User: My target is a putative bacterial pterin-4-alpha-carbinolamine dehydratase, and my binder is a nanobody.

Target: MAADLLSVEEIDEALLTLDGWEVVDDSIRRELEFDDFMEAIDFITRIAVYAEEMDHHPEIRNVYNIVSLALTTHDAGGLTQKDFDLALKIDIEA

Starting nanobody: DVQLQESGGGLVQAGGSLRLSCAASGSIFSFDMVGWWRQAPGKEREFVARIFSNGRIDLADSVKGRFTISIDSAENTLALQMNRLKPEDTAVYYCFAYESGPYWGQGTQVTVSS

In silico complex, binder last:
């Protein structure tokens, strides 16, 4: 099933409701800083549950207490509602 | 489809208070997040307050200490108590809910006169 790419207007509206996410190329990205490495890993573990439930997975980069996330829908070649759904779930855990 | 209906807007003098309510067609506890955004004439819609499903509350810096967001479980409504209102608070206030996508109410006008 092909996912529907969001329009610029739809992307702008979705960003209004998120915290700390920005559009970079065909993805949305957020960087988070935690107290230490274990807190960063705990966060990654919590969001991994949402990613598995949605069958939609972020790019995750972790260096010590910093976690950098990128979301995009590869099959669609850009941003879809799935990306913003997952971003909101991530914001719940942040 | 989710339906959201705001009420409680109106005209109030600076320093006054208003309480906005938002009725939801489904259980308000089924959403990942519910909240209030506002839009003043000629400006972009901006965040005011929200409650996440885990109970966390976020407030915009401009309203902290003056506005309180809450859920009335018995009435299945989202509320915004707005105290010490300023002319800068004049805007259309939109109820918002998120569950696999955004849902917006139609908005209610709040006008604060000096």
């Amino acid at each position: 099933m092909a996912a529907d790419l969001l329009s610029v207007e739809e992307i702008d509206e979705a960003l209004l409701t998120l915290d700390g996410w920005e559009v970079v190329d065909d993805s949305i990205r957020r960087e988070l800083e935690f107290d230490d490495f274990m807190e960063a890993i705990d966060f990654i573990t919590r969001i991994a549950v949402y990613a598995e439930e949605m069958d939609h997975h972020p790019e995750i980069r972790n260096v010590y207490n910093i976690v950098s996330l990128a979301l995009t829908t590869h099959d669609a070649g850009g941003l879809t509602q799935k990306d913003f759904d997952l971003a909101l779930k991530i914001d719940i855990e942040a | 489809d989710v339906q959201l209906q705001e009420s409680g807007g109106g005209l109030v003098q600076a320093g006054g208070s208003l309480r906005l309510s938002c009725a939801a067609s489904g259980s308000i506890f089924s959403f990942d997040m519910v909240g209030w955004w506002r839009q003043a004439p000629g400006k972009e819609r901006e965040f005011v307050a929200r409650i996440f499903s885990n109970g966390r509350i976020d407030l915009a810096d401009s309203v902290k200490g003056r506005f309180t967001i809450s859920i009335d479980s018995a009435e299945n409504t989202l509320a915004l108590q707005m105290n010490r209102l300023k002319p800068e608070d004049t805007a259309v206030y939109y109820c918002f809910a998120y569950e696999s996508g955004p849902y917006w109410g139609q908005g209610t006008q709040v006008t604060v006169s000096s």

Where is the site?

Reply: It is a mostly helical surface, drawing on target residues from Glu13 to Asp19 and Gln81 to Ala94. All structures and outcomes here are computed predictions, untested by experiment. Numbering is sequential along each chain, without an antibody scheme.

User: What does mutating the nanobody with D58E/Y98D do?

Reply: Asp58 in CDR2 has no steady contact, while Tyr98 in CDR3 hydrogen-bonds to target Gln81 and Asp85 and rests against Asp85 and Leu88. The calculation favors this variant, making it the working design. Glu58 makes no steady contact either. Asp98 keeps target Leu88 but loses the hydrogen bonds and sits near the like-charged Asp85, so these contacts don't explain the gain.

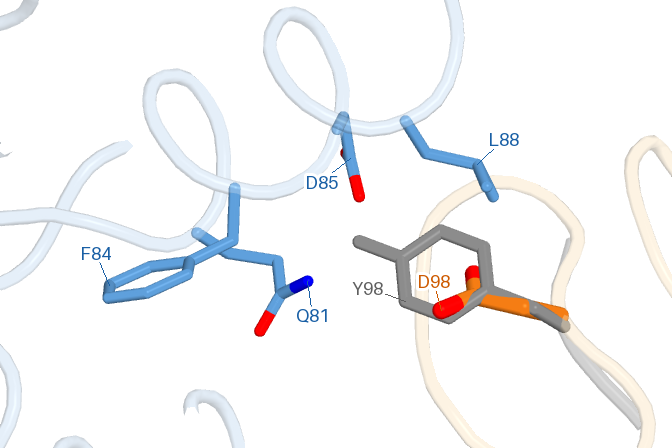
Y98D beside target Gln81, Asp85 and Leu88, with the old side chain gray, the new orange and the target blue. Only one of the repeated predictions is pictured each time, with dashes for its possible hydrogen bonds; the description keeps to bonds found in a majority of the models.

User: What about S53R/D98F?

Reply: Ser53 in CDR2 grazes target Ile92, and Asp98 touches target Leu88. This variant is less likely to bind, by the model, and is dropped. Phe98 lies against target Asp85 and Leu88, Arg53 finds no steady partner, and binder Arg50 trades its hydrogen bond to target Thr17 for a salt bridge with Asp91. Either mutation could be responsible.

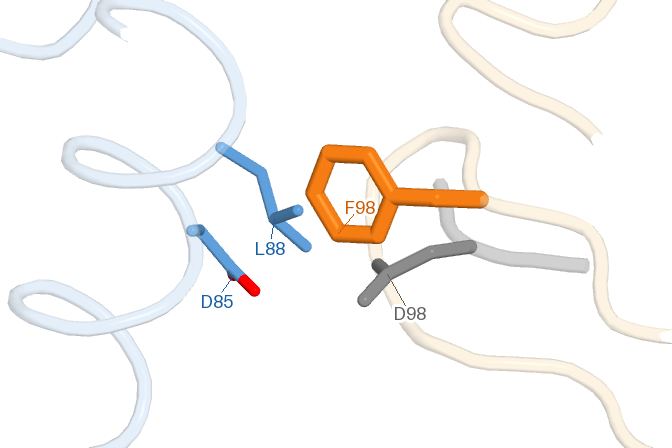
D98F beside target Asp85 and Leu88.

User: And F52Y?

Reply: Phe52 in CDR2 lies against target Asp91 and Ile92. Adding the hydroxyl is expected to enhance affinity, and Tyr52 joins the working design. It keeps both contacts, while framework residues Trp37, Arg45 and Trp104 gain packing against target Leu16, perhaps because the nanobody seats a little differently.

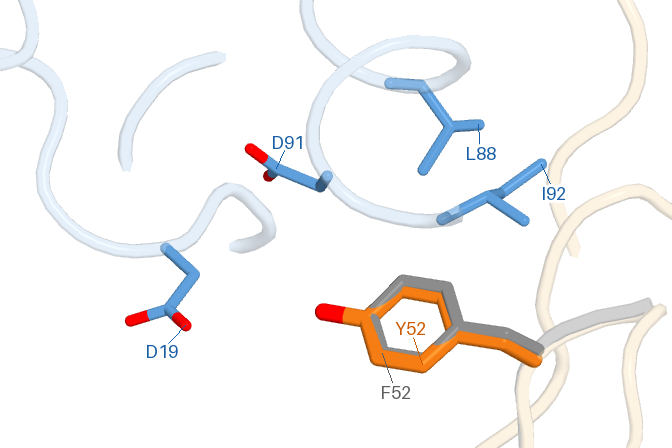
F52Y among target Asp19, Leu88, Asp91 and Ile92.

User: How does D98Y/S100T fare?

Reply: Asp98 touches target Leu88 near Asp85, which Ser100 in CDR3 only brushes. The calculation is indifferent, so the working design stands. Tyr98 regains its hydrogen bonds and Thr100 stays peripheral, but some packing against target Leu16 and Leu88 disappears elsewhere, possibly cancelling the benefit.

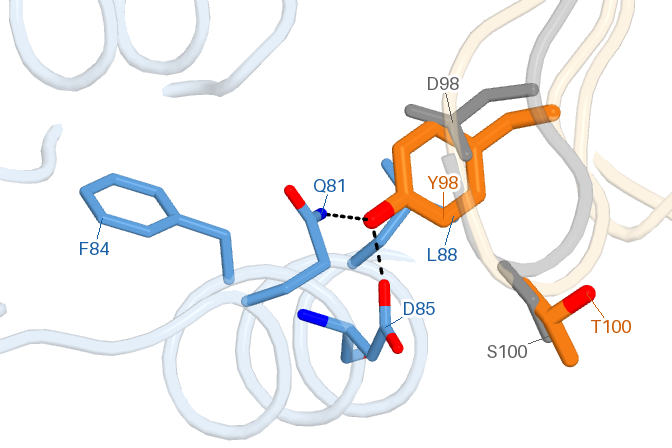
D98Y/S100T near target Gln81, Phe84, Asp85 and Leu88.

User: What does S53I do?

Reply: Ser53 scarcely reaches target Ile92. Predicted affinity is about the same, and serine stays. Ile53 does nestle against that isoleucine, a natural hydrophobic pairing, but apparently it adds little.

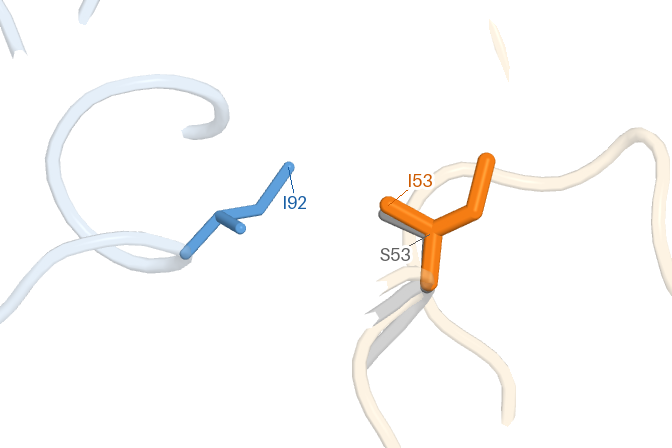
S53I beside target Ile92.

User: And R56K?

Reply: Arg56 in CDR2 hydrogen-bonds to the backbone of target Asp91. The model finds the variant about as likely to bind, so arginine remains. Lys56 bonds to the target backbone at Asp91, Ile92 and Ala94, suggesting that either positive side chain suits the carbonyls at this helix end.

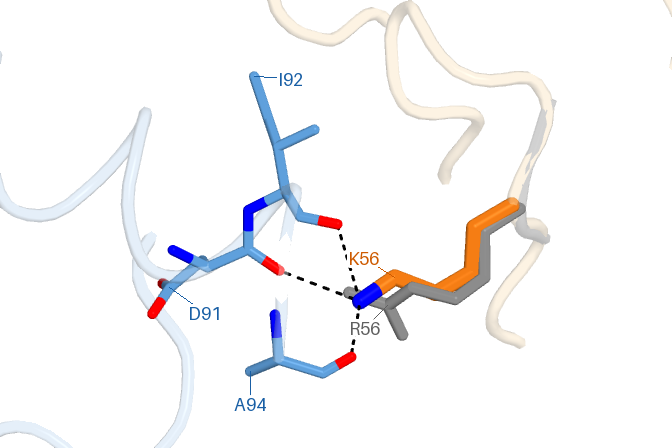
R56K near target Asp91, Ile92 and Ala94.

User: What happens with D32T/F96E?

Reply: Asp32 in CDR1 forms a salt bridge with target Lys89 and touches Leu88 and Ile92; Phe96 in CDR3 rests on target Thr17. The variant is strongly disfavored by the calculation and is discarded. It cannot be placed reliably, so its contacts are unknown. Losing the salt bridge or putting a charge where a ring packed could each be costly.

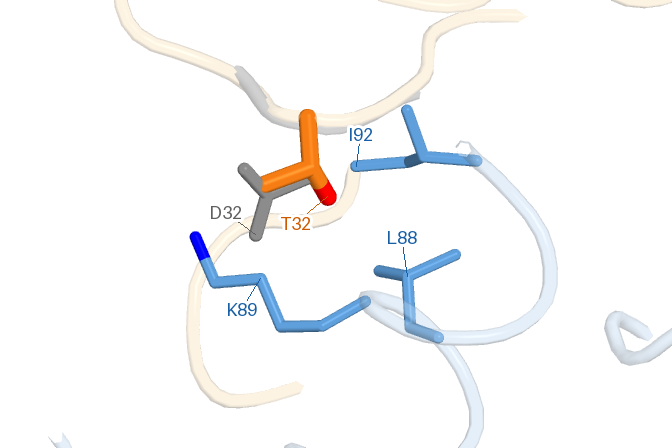
D32T overlaid on the earlier design's pose, near target Leu88, Lys89 and Ile92.

User: How about R50W/R56Y/F96T?

Reply: Arg50 in CDR2 and Arg56 hydrogen-bond to the target backbone at Thr17 and Asp91, respectively, and Phe96 touches target Thr17. These mutations are expected to reduce affinity greatly and are not kept. No dependable binding geometry emerges. Bulky rings may be poor substitutes for flexible arginines, though F96T could also contribute.

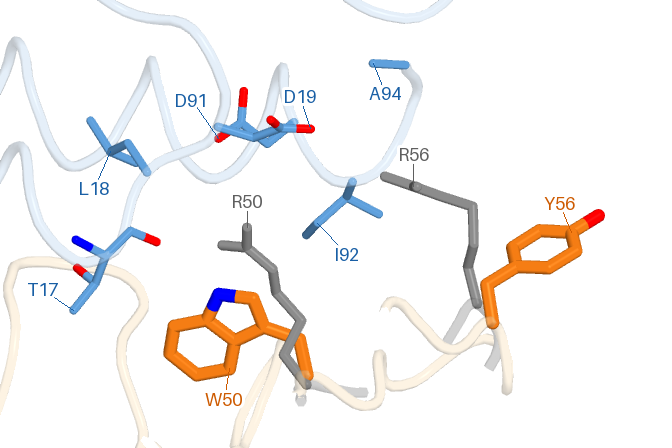
R50W/R56Y overlaid on the earlier design's pose, near target Thr17, Asp19 and Asp91.

User: And S53Y/S100A/G101R?

Reply: All three original residues make glancing contacts: Ser53 with target Ile92, Ser100 with target Asp85, and Gly101 in CDR3 with target Gln81 and Asp85. By the model, binding is far less likely, so the working design stands. Tyr53 touches target Ile92 and hydrogen-bonds to target Tyr50, while Ala100 and Arg101 stay marginal. Binder Asp32, Tyr52 and Asn54 each lose a contact with target Asp91 or Ile92, which may explain the decline.

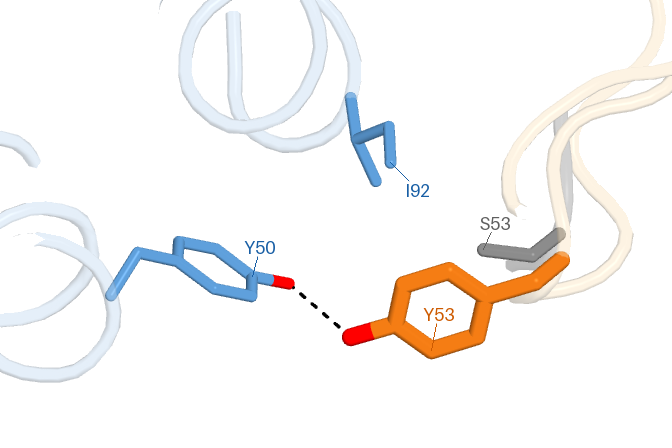
S53Y beside target Tyr50 and Ile92.

User: What does F31L/S53I/D98Y do?

Reply: Phe31 in CDR1 has no steady contact, Ser53 grazes target Ile92, and Asp98 touches target Leu88 near Asp85. This combination is favored by the calculation and becomes the working design. Leu31 remains without a partner, Ile53 meets target Ile92, and Tyr98 hydrogen-bonds to target Gln81 and Asp85. Unlike D98Y/S100T, it sacrifices no packing elsewhere, which may matter, but no single mutation can be credited.

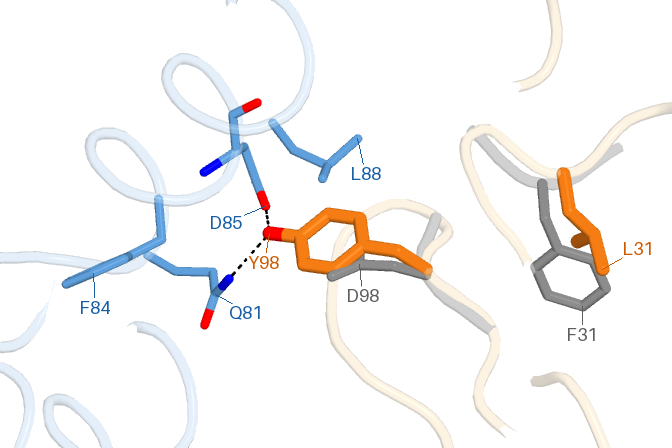
F31L/D98Y with target Gln81, Phe84, Asp85 and Leu88.

User: What about D32H/R50Y/F96H?

Reply: Asp32 pairs with target Lys89, while Arg50 and Phe96 engage target Thr17. A large reduction in affinity is expected, and the variant is dropped. Its placement is too uncertain to read contacts, though removing the negative charge opposite target Lys89 is again a plausible cause.

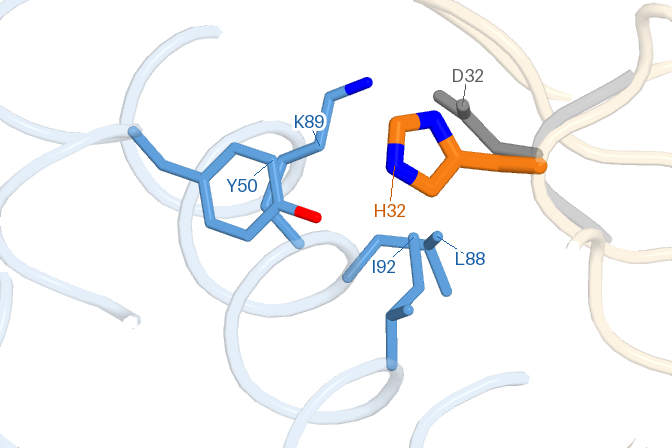
D32H overlaid on the earlier design's pose, near target Tyr50, Leu88, Lys89 and Ile92.

User: And Y52N?

Reply: Tyr52 covers target Asp91 and Ile92. The calculation strongly disfavors this mutation, so tyrosine stays. The model finds no convincing arrangement for the complex, suggesting that small, polar asparagine cannot replace the ring's broad packing surface.

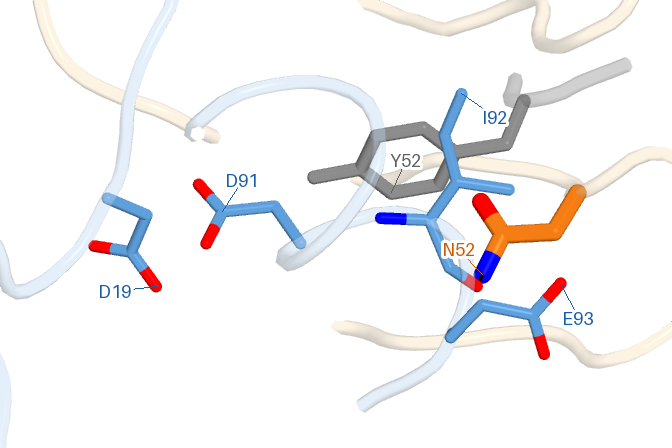
Y52N near target Asp19, Asp91, Ile92 and Glu93.

User: How does Y52G/S100I/G101M fare?

Reply: Tyr52 has those same partners, while Ser100 and Gly101 skim the target around Asp85. The variant is much less likely to bind, by the model, and is set aside. Its position is again unresolved. Losing the ring could suffice, judging from Y52N.

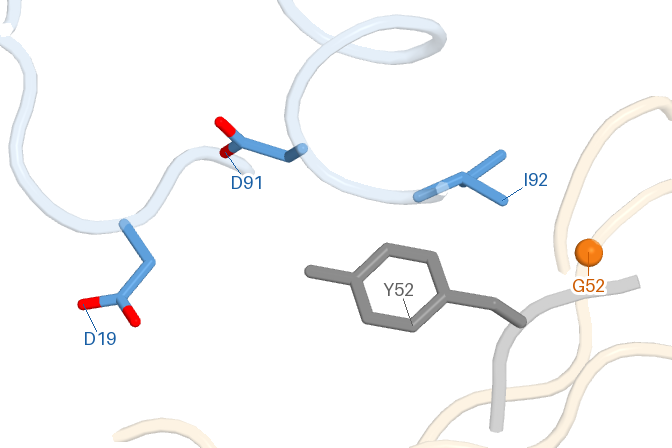
Y52G near target Asp19, Asp91 and Ile92.

User: What happens with R50K/F96V?

Reply: Arg50 hydrogen-bonds to the backbone of target Thr17, and Phe96 leans on that residue. The pair is expected to enhance affinity and enters the working design. Lys50 and Val96 only brush the target, but binder Met33 now meets target Thr17, binder Arg45 forms a salt bridge with target Glu13, and binder Tyr98 bonds to the backbone of target Phe84. Smaller side chains may let the surrounding surfaces settle together.

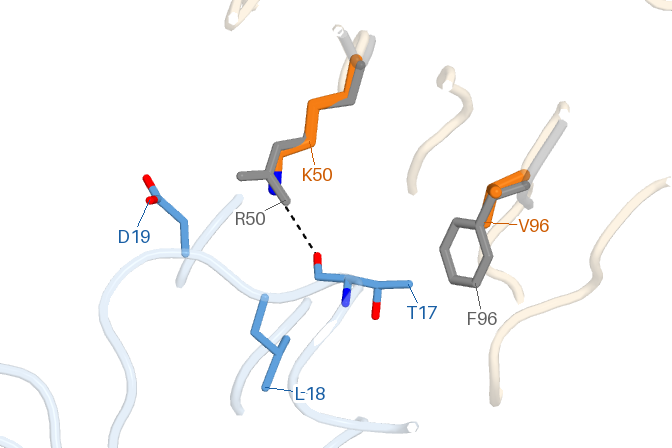
R50K/F96V beside target Thr17, Leu18 and Asp19.

User: And N54S/Y98F?

Reply: Asn54 in CDR2 touches target Ile92 and bonds to its backbone; Tyr98 bonds to target Gln81, Phe84 and Asp85. Expected affinity hardly changes, and the working design stands. Ser54 only grazes target Ile92, while Phe98 lies against target Phe84, Asp85 and Leu88. The lost hydrogen bonds appear dispensable.

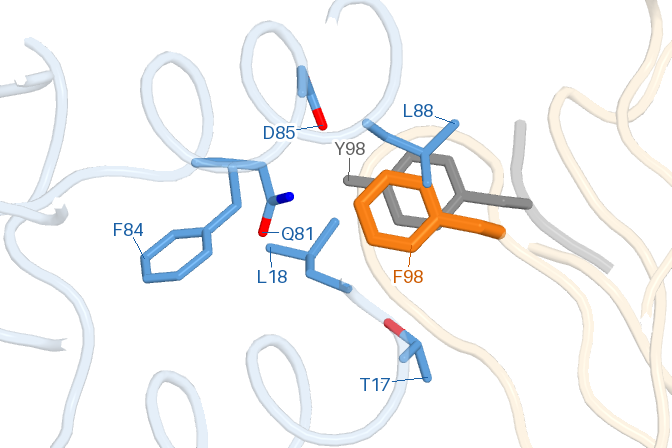
Y98F among target Gln81, Phe84, Asp85 and Leu88.

User: What about M33A/Y52F/Y98D?

Reply: Met33 in CDR1 touches target Thr17, Tyr52 covers target Asp91 and Ile92, and Tyr98 engages the target helix from Gln81 to Leu88. The calculation disfavors this variant, so it is not kept. Ala33 loses contact, Phe52 keeps both partners, and Asp98 touches target Leu88 and hydrogen-bonds to Thr17. Reduced packing or reversing F52Y could account for the result.

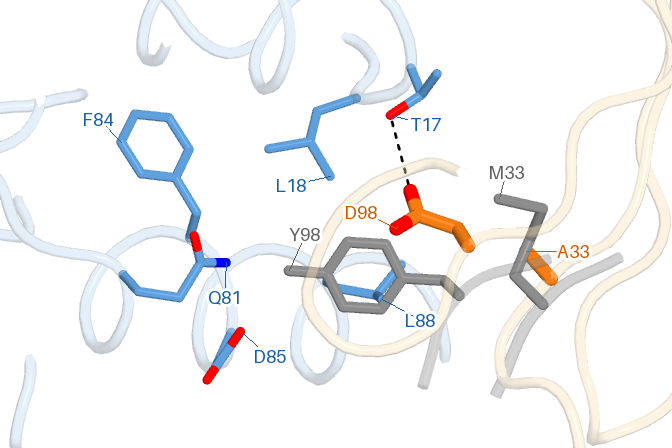
M33A/Y98D near target Thr17, Gln81, Asp85 and Leu88.

User: And I53V/Y98F?

Reply: Ile53 now only skims target Ile92, and Tyr98 bonds to target Gln81, Phe84 and Asp85. The model rates binding about equally likely, leaving the working design unchanged. Val53 stays marginal and Phe98 rests against target Phe84, Asp85 and Leu88, again suggesting that the hydroxyl adds little here.

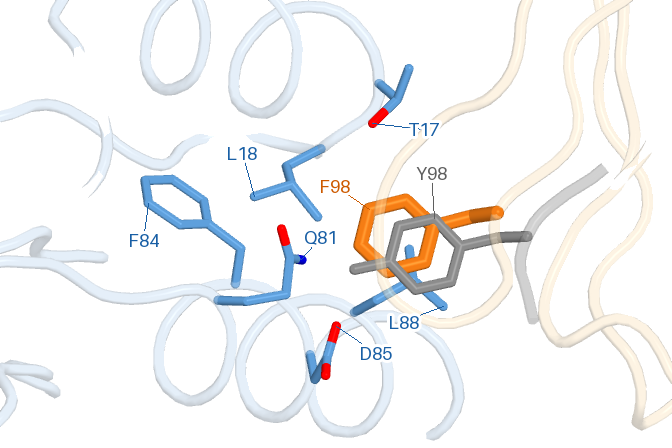
Y98F beside target Gln81, Phe84, Asp85 and Leu88.

User: Which design is best overall?

Reply: It is the working design carrying F31L/R50K/F52Y/S53I/D58E/F96V, with Tyr98 restored. By the model, it is far more likely to bind than the starting nanobody, and its interface is predicted with confidence.

Final nanobody: DVQLQESGGGLVQAGGSLRLSCAASGSIFSLDMVGWWRQAPGKEREFVAKIYINGRIELADSVKGRFTISIDSAENTLALQMNRLKPEDTAVYYCVAYESGPYWGQGTQVTVSS

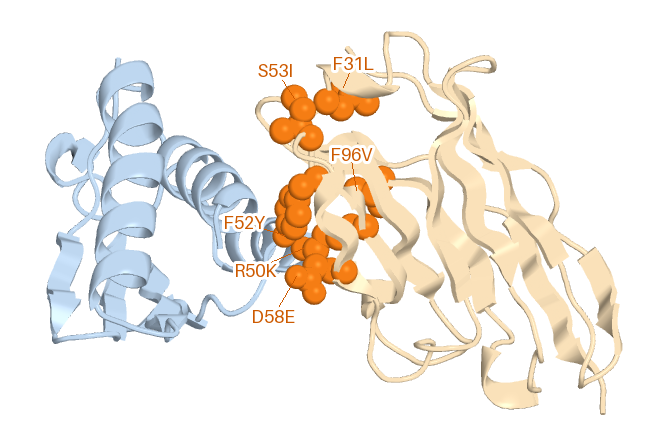
The final complex, with the target pale blue, the binder pale orange and side chains that differ from the start as orange spheres.

User: What does this target want from a binder?

Reply: The predictions most clearly favor an aromatic ring at binder position 52, preferably tyrosine, against target Asp91 and Ile92. At 98, tyrosine or phenylalanine suits the surface around target Asp85 and Leu88, although aspartate was tolerated in earlier backgrounds. Near target Thr17, the smaller binder residues Lys50 and Val96 are favored as a pair.

The favored design also keeps Asp32 opposite target Lys89, a positive side chain at 56 by the target's helix end, framework Trp37 and Trp104 against target Leu16, and Arg45 paired with target Glu13. Binder position 53 accepts serine, isoleucine or valine.

The predictions argue against removing the ring at 52. More tentatively, since these mutations came in groups, they disfavor replacing Asp32, aromatics at 50, polar or charged residues at 96, and arginine or tyrosine at 53.